Researcher: The target is UPF0102 protein JO040_04925, from a Gemmatimonadota bacterium. Its sequence is: MEESPRRPARPSGKPLGDRGEELAARHLSERGWTVLNRNFRMGRKEIDLVARRGEVVAFVEVKTRAGRGYGHPLEAITWKKRREIQQVAAAWVERYGRDGDVYRFDAVAVLVLGGGEPVVEHVEDAWRM

The starting minibinder has 75 residues: DVDEEELKNFREMVRLVKGYKSLDEGIEVFKKFSKLKLKNESFRKFQNSQLGRFKLKVFAFGTDEQRERFKEILR

The two are predicted to dock like this:
């Protein structure tokens, strides 16, 4: 109970993706963001991170890649995926939004390099509605 | 320090913004609400926040026509 390195498997869990989300959350926290939610879900749809800094609430998509190539970790988020994130965000705002909050859709790219420090890039306003 | 007429108009718009029943009605309400010139900082913050909340609803759940209509009021 106190320690379990083998928690019950979750159907959607990924070791690399989980590490990327943790690195993204830490990166944001170190820069003054409060991470309000991780994996906020509405049905089968989810937002990877919801974070606040002042009156700004960012709905954050985390993209994680491994390897040494310079891939595009922030490949264009499809229009369909943007719609899904926006729907989950609307549910979040109904439940938790404050008068005065402003909302933004951000992305965090995480590149996990063998033997080196991960590269983390926060892209503010990754798309506009 | 608050202009009495501005406060009256703001209170009316708050009521309308909180009371719309459909996205179509909301678009018309926010068309008017977004045009208010407000001096009070708290009123402007509320205006901006409520516009953002409504924009999210329209883009999340609206039809293409409703999204297009809403984009027009932002100009």
């Amino acid at each position: 109970m106190e320690e379990s390195p083998r928690r019950p498997a979750r159907p959607s869990g990924k070791p690399l993706g989980d590490r990327g989300e943790e690195l993204a959350a830490r990166h944001l926290s170190e820069r003054g963001w409060t991470v309000l939610n991780r994996n906020f879900r509405m049905g089968r749809k989810e937002i990877d991170l919801v974070a606040r800094r002042g009156e700004v609430v960012a709905f954050v998509e985390v993209k994680t890649r491994a390897g040494r190539g310079y891939g595009h970790p922030l490949e264009a988020i499809t229009w369909k995926k943007r719609r899904e994130i926006q729907q989950v965000a609307a549910a979040w705002v109904e439940r938790y939004g404050r008068d005065g909050d402003v909302y933004r859709f951000d992305a965090v790219a995480v590149l996990v390099l063998g033997g080196g420090e991960p590269v983390v890039e926060h892209v503010e306003d990754a798309w506009r509605m | 320090d608050v202009d009495e007429e501005e406060l009256k108009n703001f209170r009316e718009m708050v009521r309308l913004v909180k009371g719309y029943k459909s996205l179509d009605e909301g678009i018309e309400v926010f068309k008017k609400f977004s045009k208010l010139k407000l001096k009070n900082e708290s009123f402007r913050k509320f205006q901006n926040s409520q516009l953002g909340r409504f924009k999210l609803k329209v883009f999340a759940f609206g039809t293409d026509e409703q999204r297009e209509r809403f984009k027009e009021i932002l100009r």

Where does it sit?

Modeller: Its third helix lies against the target's helical stretch from R83 to E94, and reaches F105 and the loop residues E55, D99 to G100 and D101, and M129. Every structure and binding effect discussed here is computed, not measured.

Researcher: Binder Q50 hydrogen-bonds to target D99. What does Q50->W do?

Modeller: It is predicted to weaken binding greatly, and no reliable pose emerges. Trading a polar contact for a bulky ring may be the cost. The start remains the incumbent, our best design so far.

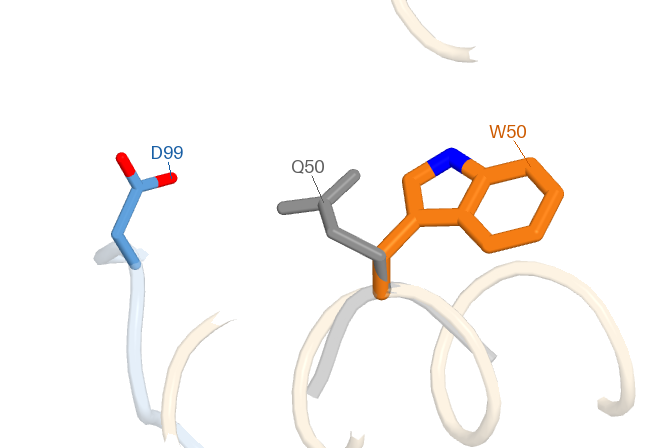
Q50->W is overlaid on the earlier pose near target D99, with the old side chain gray, the new one orange and target residues blue. Throughout, dashed lines are the polar contacts of just the one model drawn; the text follows the consensus of the predictions, so the two can differ.

Researcher: Suppose Q50->W comes with G52->F and R67->I. G52 has no steady contact, and R67, in helix 4, lies near target R83.

Modeller: Together they are predicted to strengthen binding, and all three carry forward. F52 packs against target Y103 and M129, W50 has no steady partner, and I67 only grazes target R83, which gains hydrogen bonds to the binder backbone at A60 and G62. New packing and less repulsion between arginines plausibly outweigh the loss of Q50, though their shares cannot be separated.

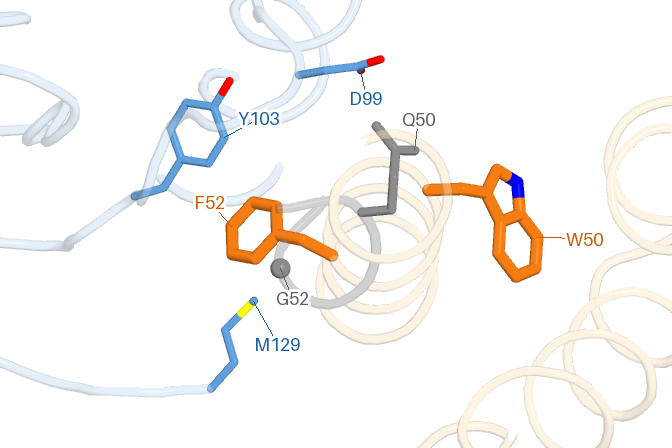
G52->F and Q50->W are shown with target D99, Y103 and M129.

Researcher: What about R53->T, K55->H and F61->L? On the target, the arginine touches V93, the lysine M129, and the phenylalanine Q87 and A90.

Modeller: This mutant is predicted to weaken binding sharply against the new incumbent, and cannot be placed with confidence. Shortening these side chains together may remove too much packing.

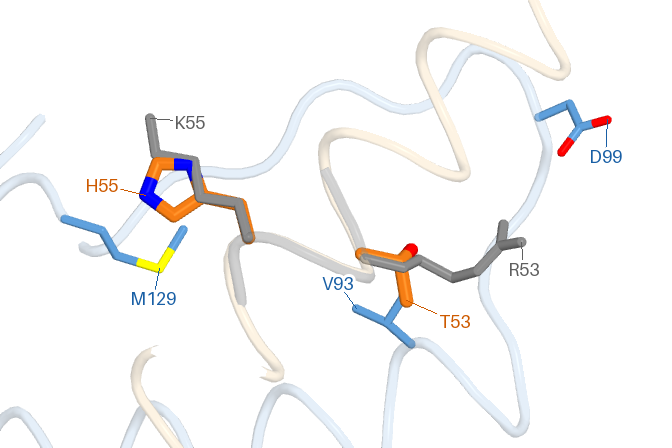
R53->T and K55->H are overlaid on the earlier pose beside target V93, D99 and M129.

Researcher: And F61->I with G62->K? F61 meets target Q87 and A90, while the backbone of loop residue G62 bonds to target R83.

Modeller: Binding is predicted to weaken greatly, with no dependable pose. Isoleucine may be a poor substitute for the ring, or the loop may need glycine's flexibility.

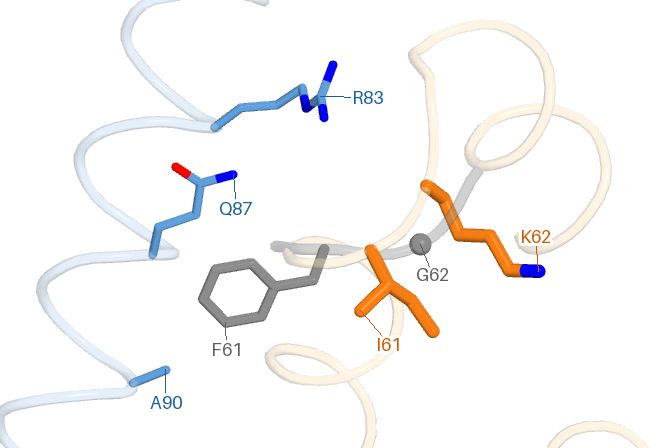
F61->I and G62->K appear with target R83, Q87 and A90.

Researcher: In the incumbent, S49 hydrogen-bonds to target D99, and F59 rests on target M129. How do S49->N and F59->V fare?

Modeller: They are predicted to weaken binding substantially. N49 bonds to the target backbone at R98 and D101, and V59 still reaches M129, but binder A60 loses its bond to target R83 and its packing on Q86. That loosening may outweigh the new bonds.

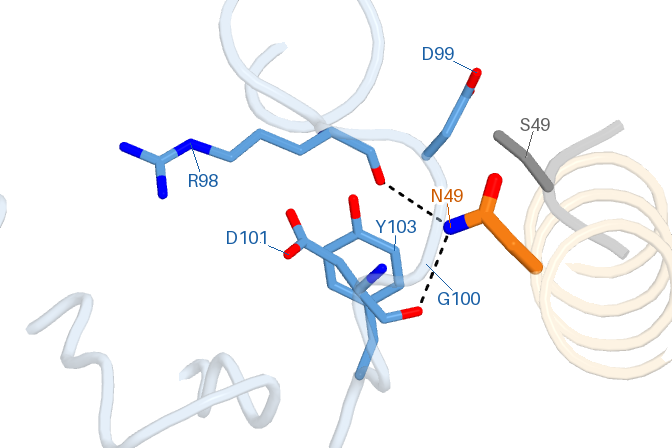
S49->N is shown among target R98, D99, G100, D101 and Y103.

Researcher: What if F59->E alone replaces the binder ring lying on target M129?

Modeller: That is predicted to weaken binding severely, leaving the pose uncertain. A carboxylate probably suits methionine's nonpolar surface poorly.

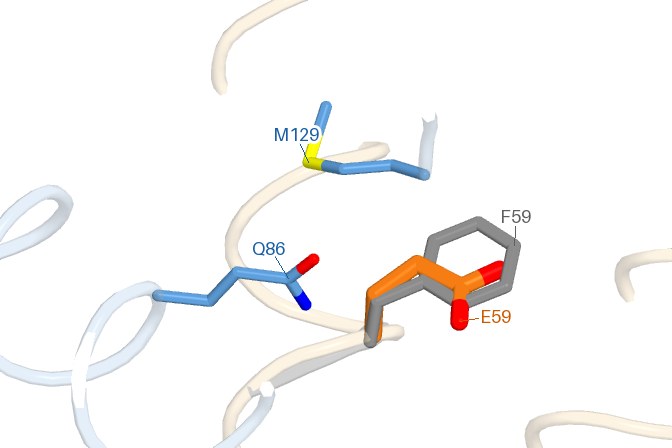
F59->E appears beside target Q86 and M129.

Researcher: Consider S49->F, F52->W and F61->D. Their present target partners are, in order, D99, Y103 with M129, and Q87 with A90.

Modeller: The combination is predicted to weaken binding greatly, and yields no trustworthy contacts. Crowding at binder position 49 and charge at 61 are both possible causes.

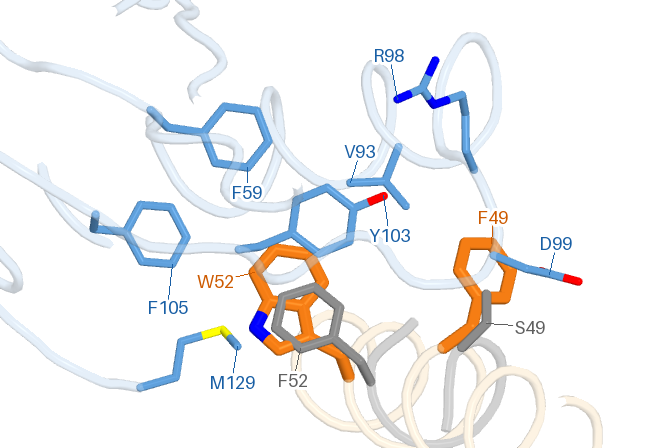
F52->W and S49->F are shown with the target's own F59, V93, R98, D99, Y103, F105 and M129.

Researcher: F46 just brushes target D99, and K55 leans on target M129. What follows from F46->N and K55->W?

Modeller: Binding is predicted to weaken by a wide margin, without a settled pose. Tryptophan may not fit where the flexible lysine lies, but neither mutation is isolated.

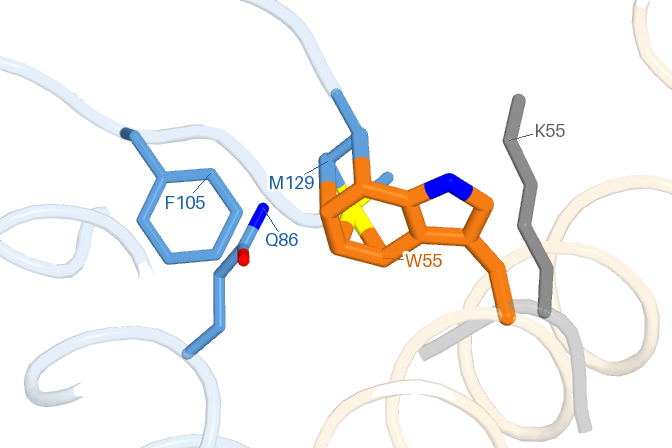
K55->W appears with target Q86, F105 and M129.

Researcher: How about F52->M, R53->P and F61->L? These positions cover target Y103 and M129, V93, and Q87 and A90, respectively.

Modeller: They are predicted to weaken binding heavily, and the placement is unreliable. Proline lacks the backbone hydrogen a helix needs, so it may distort helix 3, while losing both rings could reduce packing.

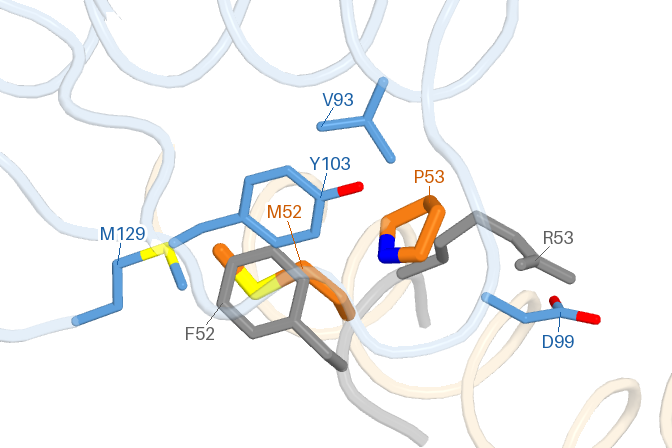
F52->M and R53->P are shown with target V93, D99, Y103 and M129.

Researcher: S42, in helix 3, has no steady target contact. What does S42->E change?

Modeller: It is predicted to strengthen binding, and joins the incumbent. E42 has no steady partner either, although binder R53 gains a hydrogen bond to the backbone of target G97. The contacts at position 42 do not explain the gain.

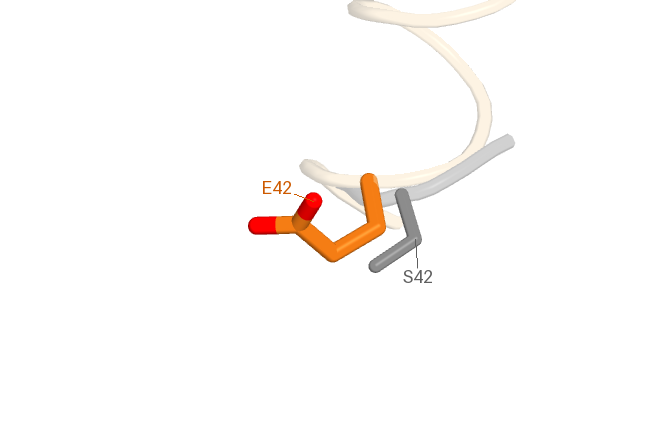
S42->E is shown with no target residue near enough to draw.

Researcher: And F46->S with F54->I? F46 skims target D99, while F54 makes no lasting target contact.

Modeller: This pair is predicted to strengthen binding greatly, making the mutant our incumbent. S46 hydrogen-bonds to target D99, binder S49 shifts from D99 to target G100, and binder K45 regains a salt bridge with target E55. A small hydroxyl plausibly suits this acidic loop better than a ring, though I54 may contribute indirectly.

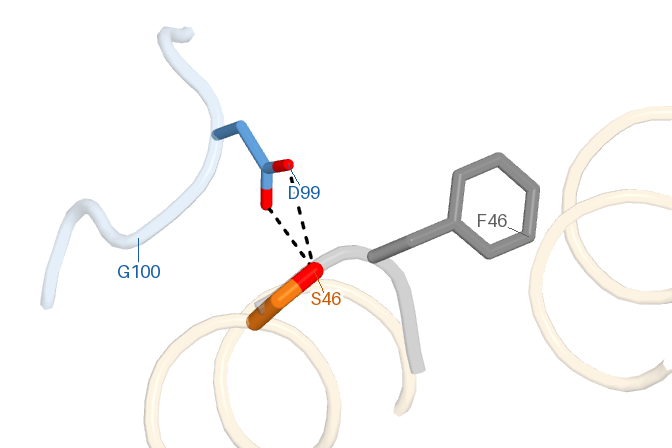
F46->S appears beside target D99 and G100.

Researcher: Take F52->L and F61->R, replacing one ring on target Y103 and M129 and another on Q87 and A90.

Modeller: They are predicted to weaken binding. L52 touches target V102 and Y103, and R61 forms a salt bridge with target E94. The new charge pair apparently fails to repay the lost aromatic packing.

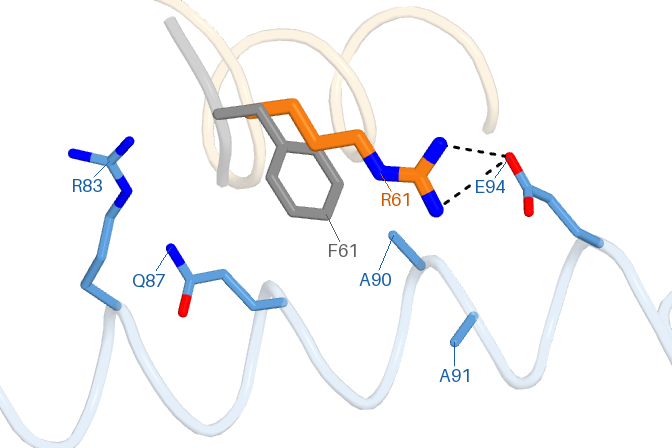
F61->R is shown with target R83, Q87, A90, A91 and E94.

Researcher: What of N9->Q and F52->W? N9, in helix 1, has no steady target partner, and F52 contacts target Y103 and M129.

Modeller: Predicted binding is about unchanged, so the incumbent stays. W52 keeps those partners and adds target F105, but binder K57 loses its salt bridge with target E94. Gains and losses may cancel.

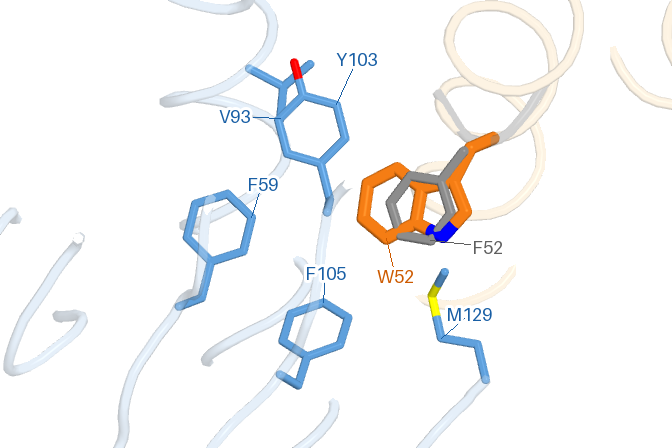
F52->W appears with the target's F59, V93, Y103, F105 and M129.

Researcher: Now R53->S, L56->I and A60->Y. R53 touches target V93 and G97, and L56 sits among target Q86, A89, A90 and M129. A60 lies against target Q86 and Q87, its backbone bonding to R83 and Q87.

Modeller: These are predicted to weaken binding drastically, with no credible pose. Tyrosine may be too large for alanine's space, although the other mutations could also disturb packing.

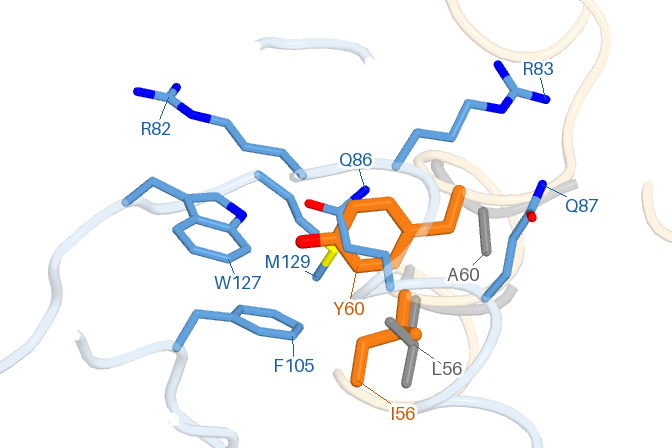
A60->Y and L56->I are overlaid on the earlier pose near target R83, Q86, Q87, F105, W127 and M129.

Researcher: Binder F59 still contacts target M129. What happens with F59->M?

Modeller: Binding is predicted to hold roughly level, and the mutation is not kept. M59 also packs against M129, suggesting that a long nonpolar chain can stand in for the ring.

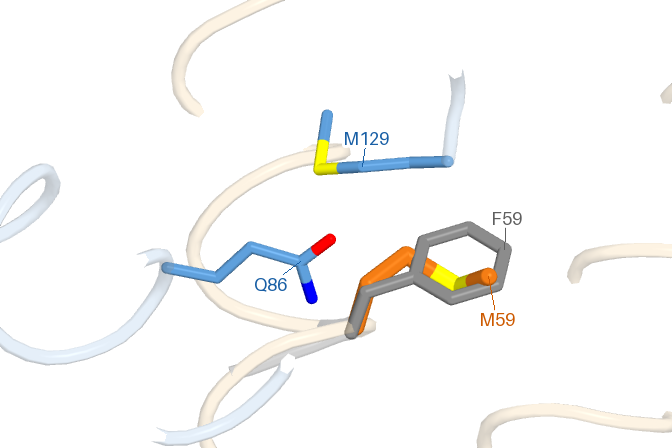
F59->M is shown beside target Q86 and M129.

Researcher: And R53->I, where the arginine lies along target V93 and G97?

Modeller: It is predicted to leave binding much the same, so the incumbent stands. I53 retains the V93 contact, which suggests packing matters more here than charge.

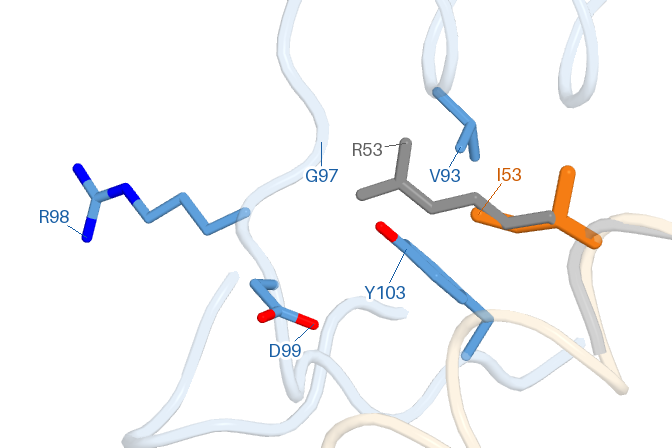
R53->I appears with target V93, G97, R98, D99 and Y103.

Researcher: Which design is best overall?

Modeller: The one carrying S42->E, F46->S, Q50->W, G52->F, F54->I and R67->I, which together are predicted to strengthen binding greatly over the start. Its sequence is: DVDEEELKNFREMVRLVKGYKSLDEGIEVFKKFSKLKLKNEEFRKSQNSWLFRIKLKVFAFGTDEQIERFKEILR

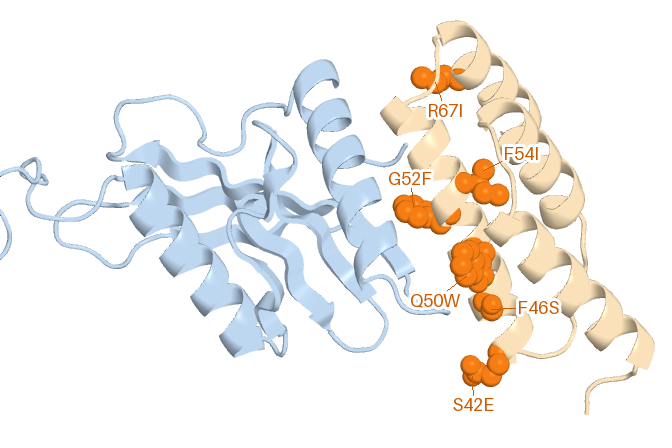
The final complex shows the target in pale blue and the binder in pale orange, with side chains that differ from the start as orange spheres.

Researcher: So what does this target want from a binder?

Modeller: The predictions favor a helix with a nonpolar face: L56, a small A60 and F61 against the target helix, phenylalanine or tryptophan at 52 against target Y103 and M129, and phenylalanine or methionine at 59. Either arginine or isoleucine at 53 can cover target V93.

Around that face, they favor small polar residues at binder positions 46 and 49 for the target's D99 loop, with K45 and K57 opposite target E55 and E94. Target R83 appears best met by the binder backbone at A60 and G62, with no positive charge at 67.

They disfavor glutamate at 59, and Q50->W on its own. Proline within helix 3, bulky rings at 49, 55 or 60, and replacements for F61 or G62 also look worth avoiding, though that evidence comes only from combined mutations.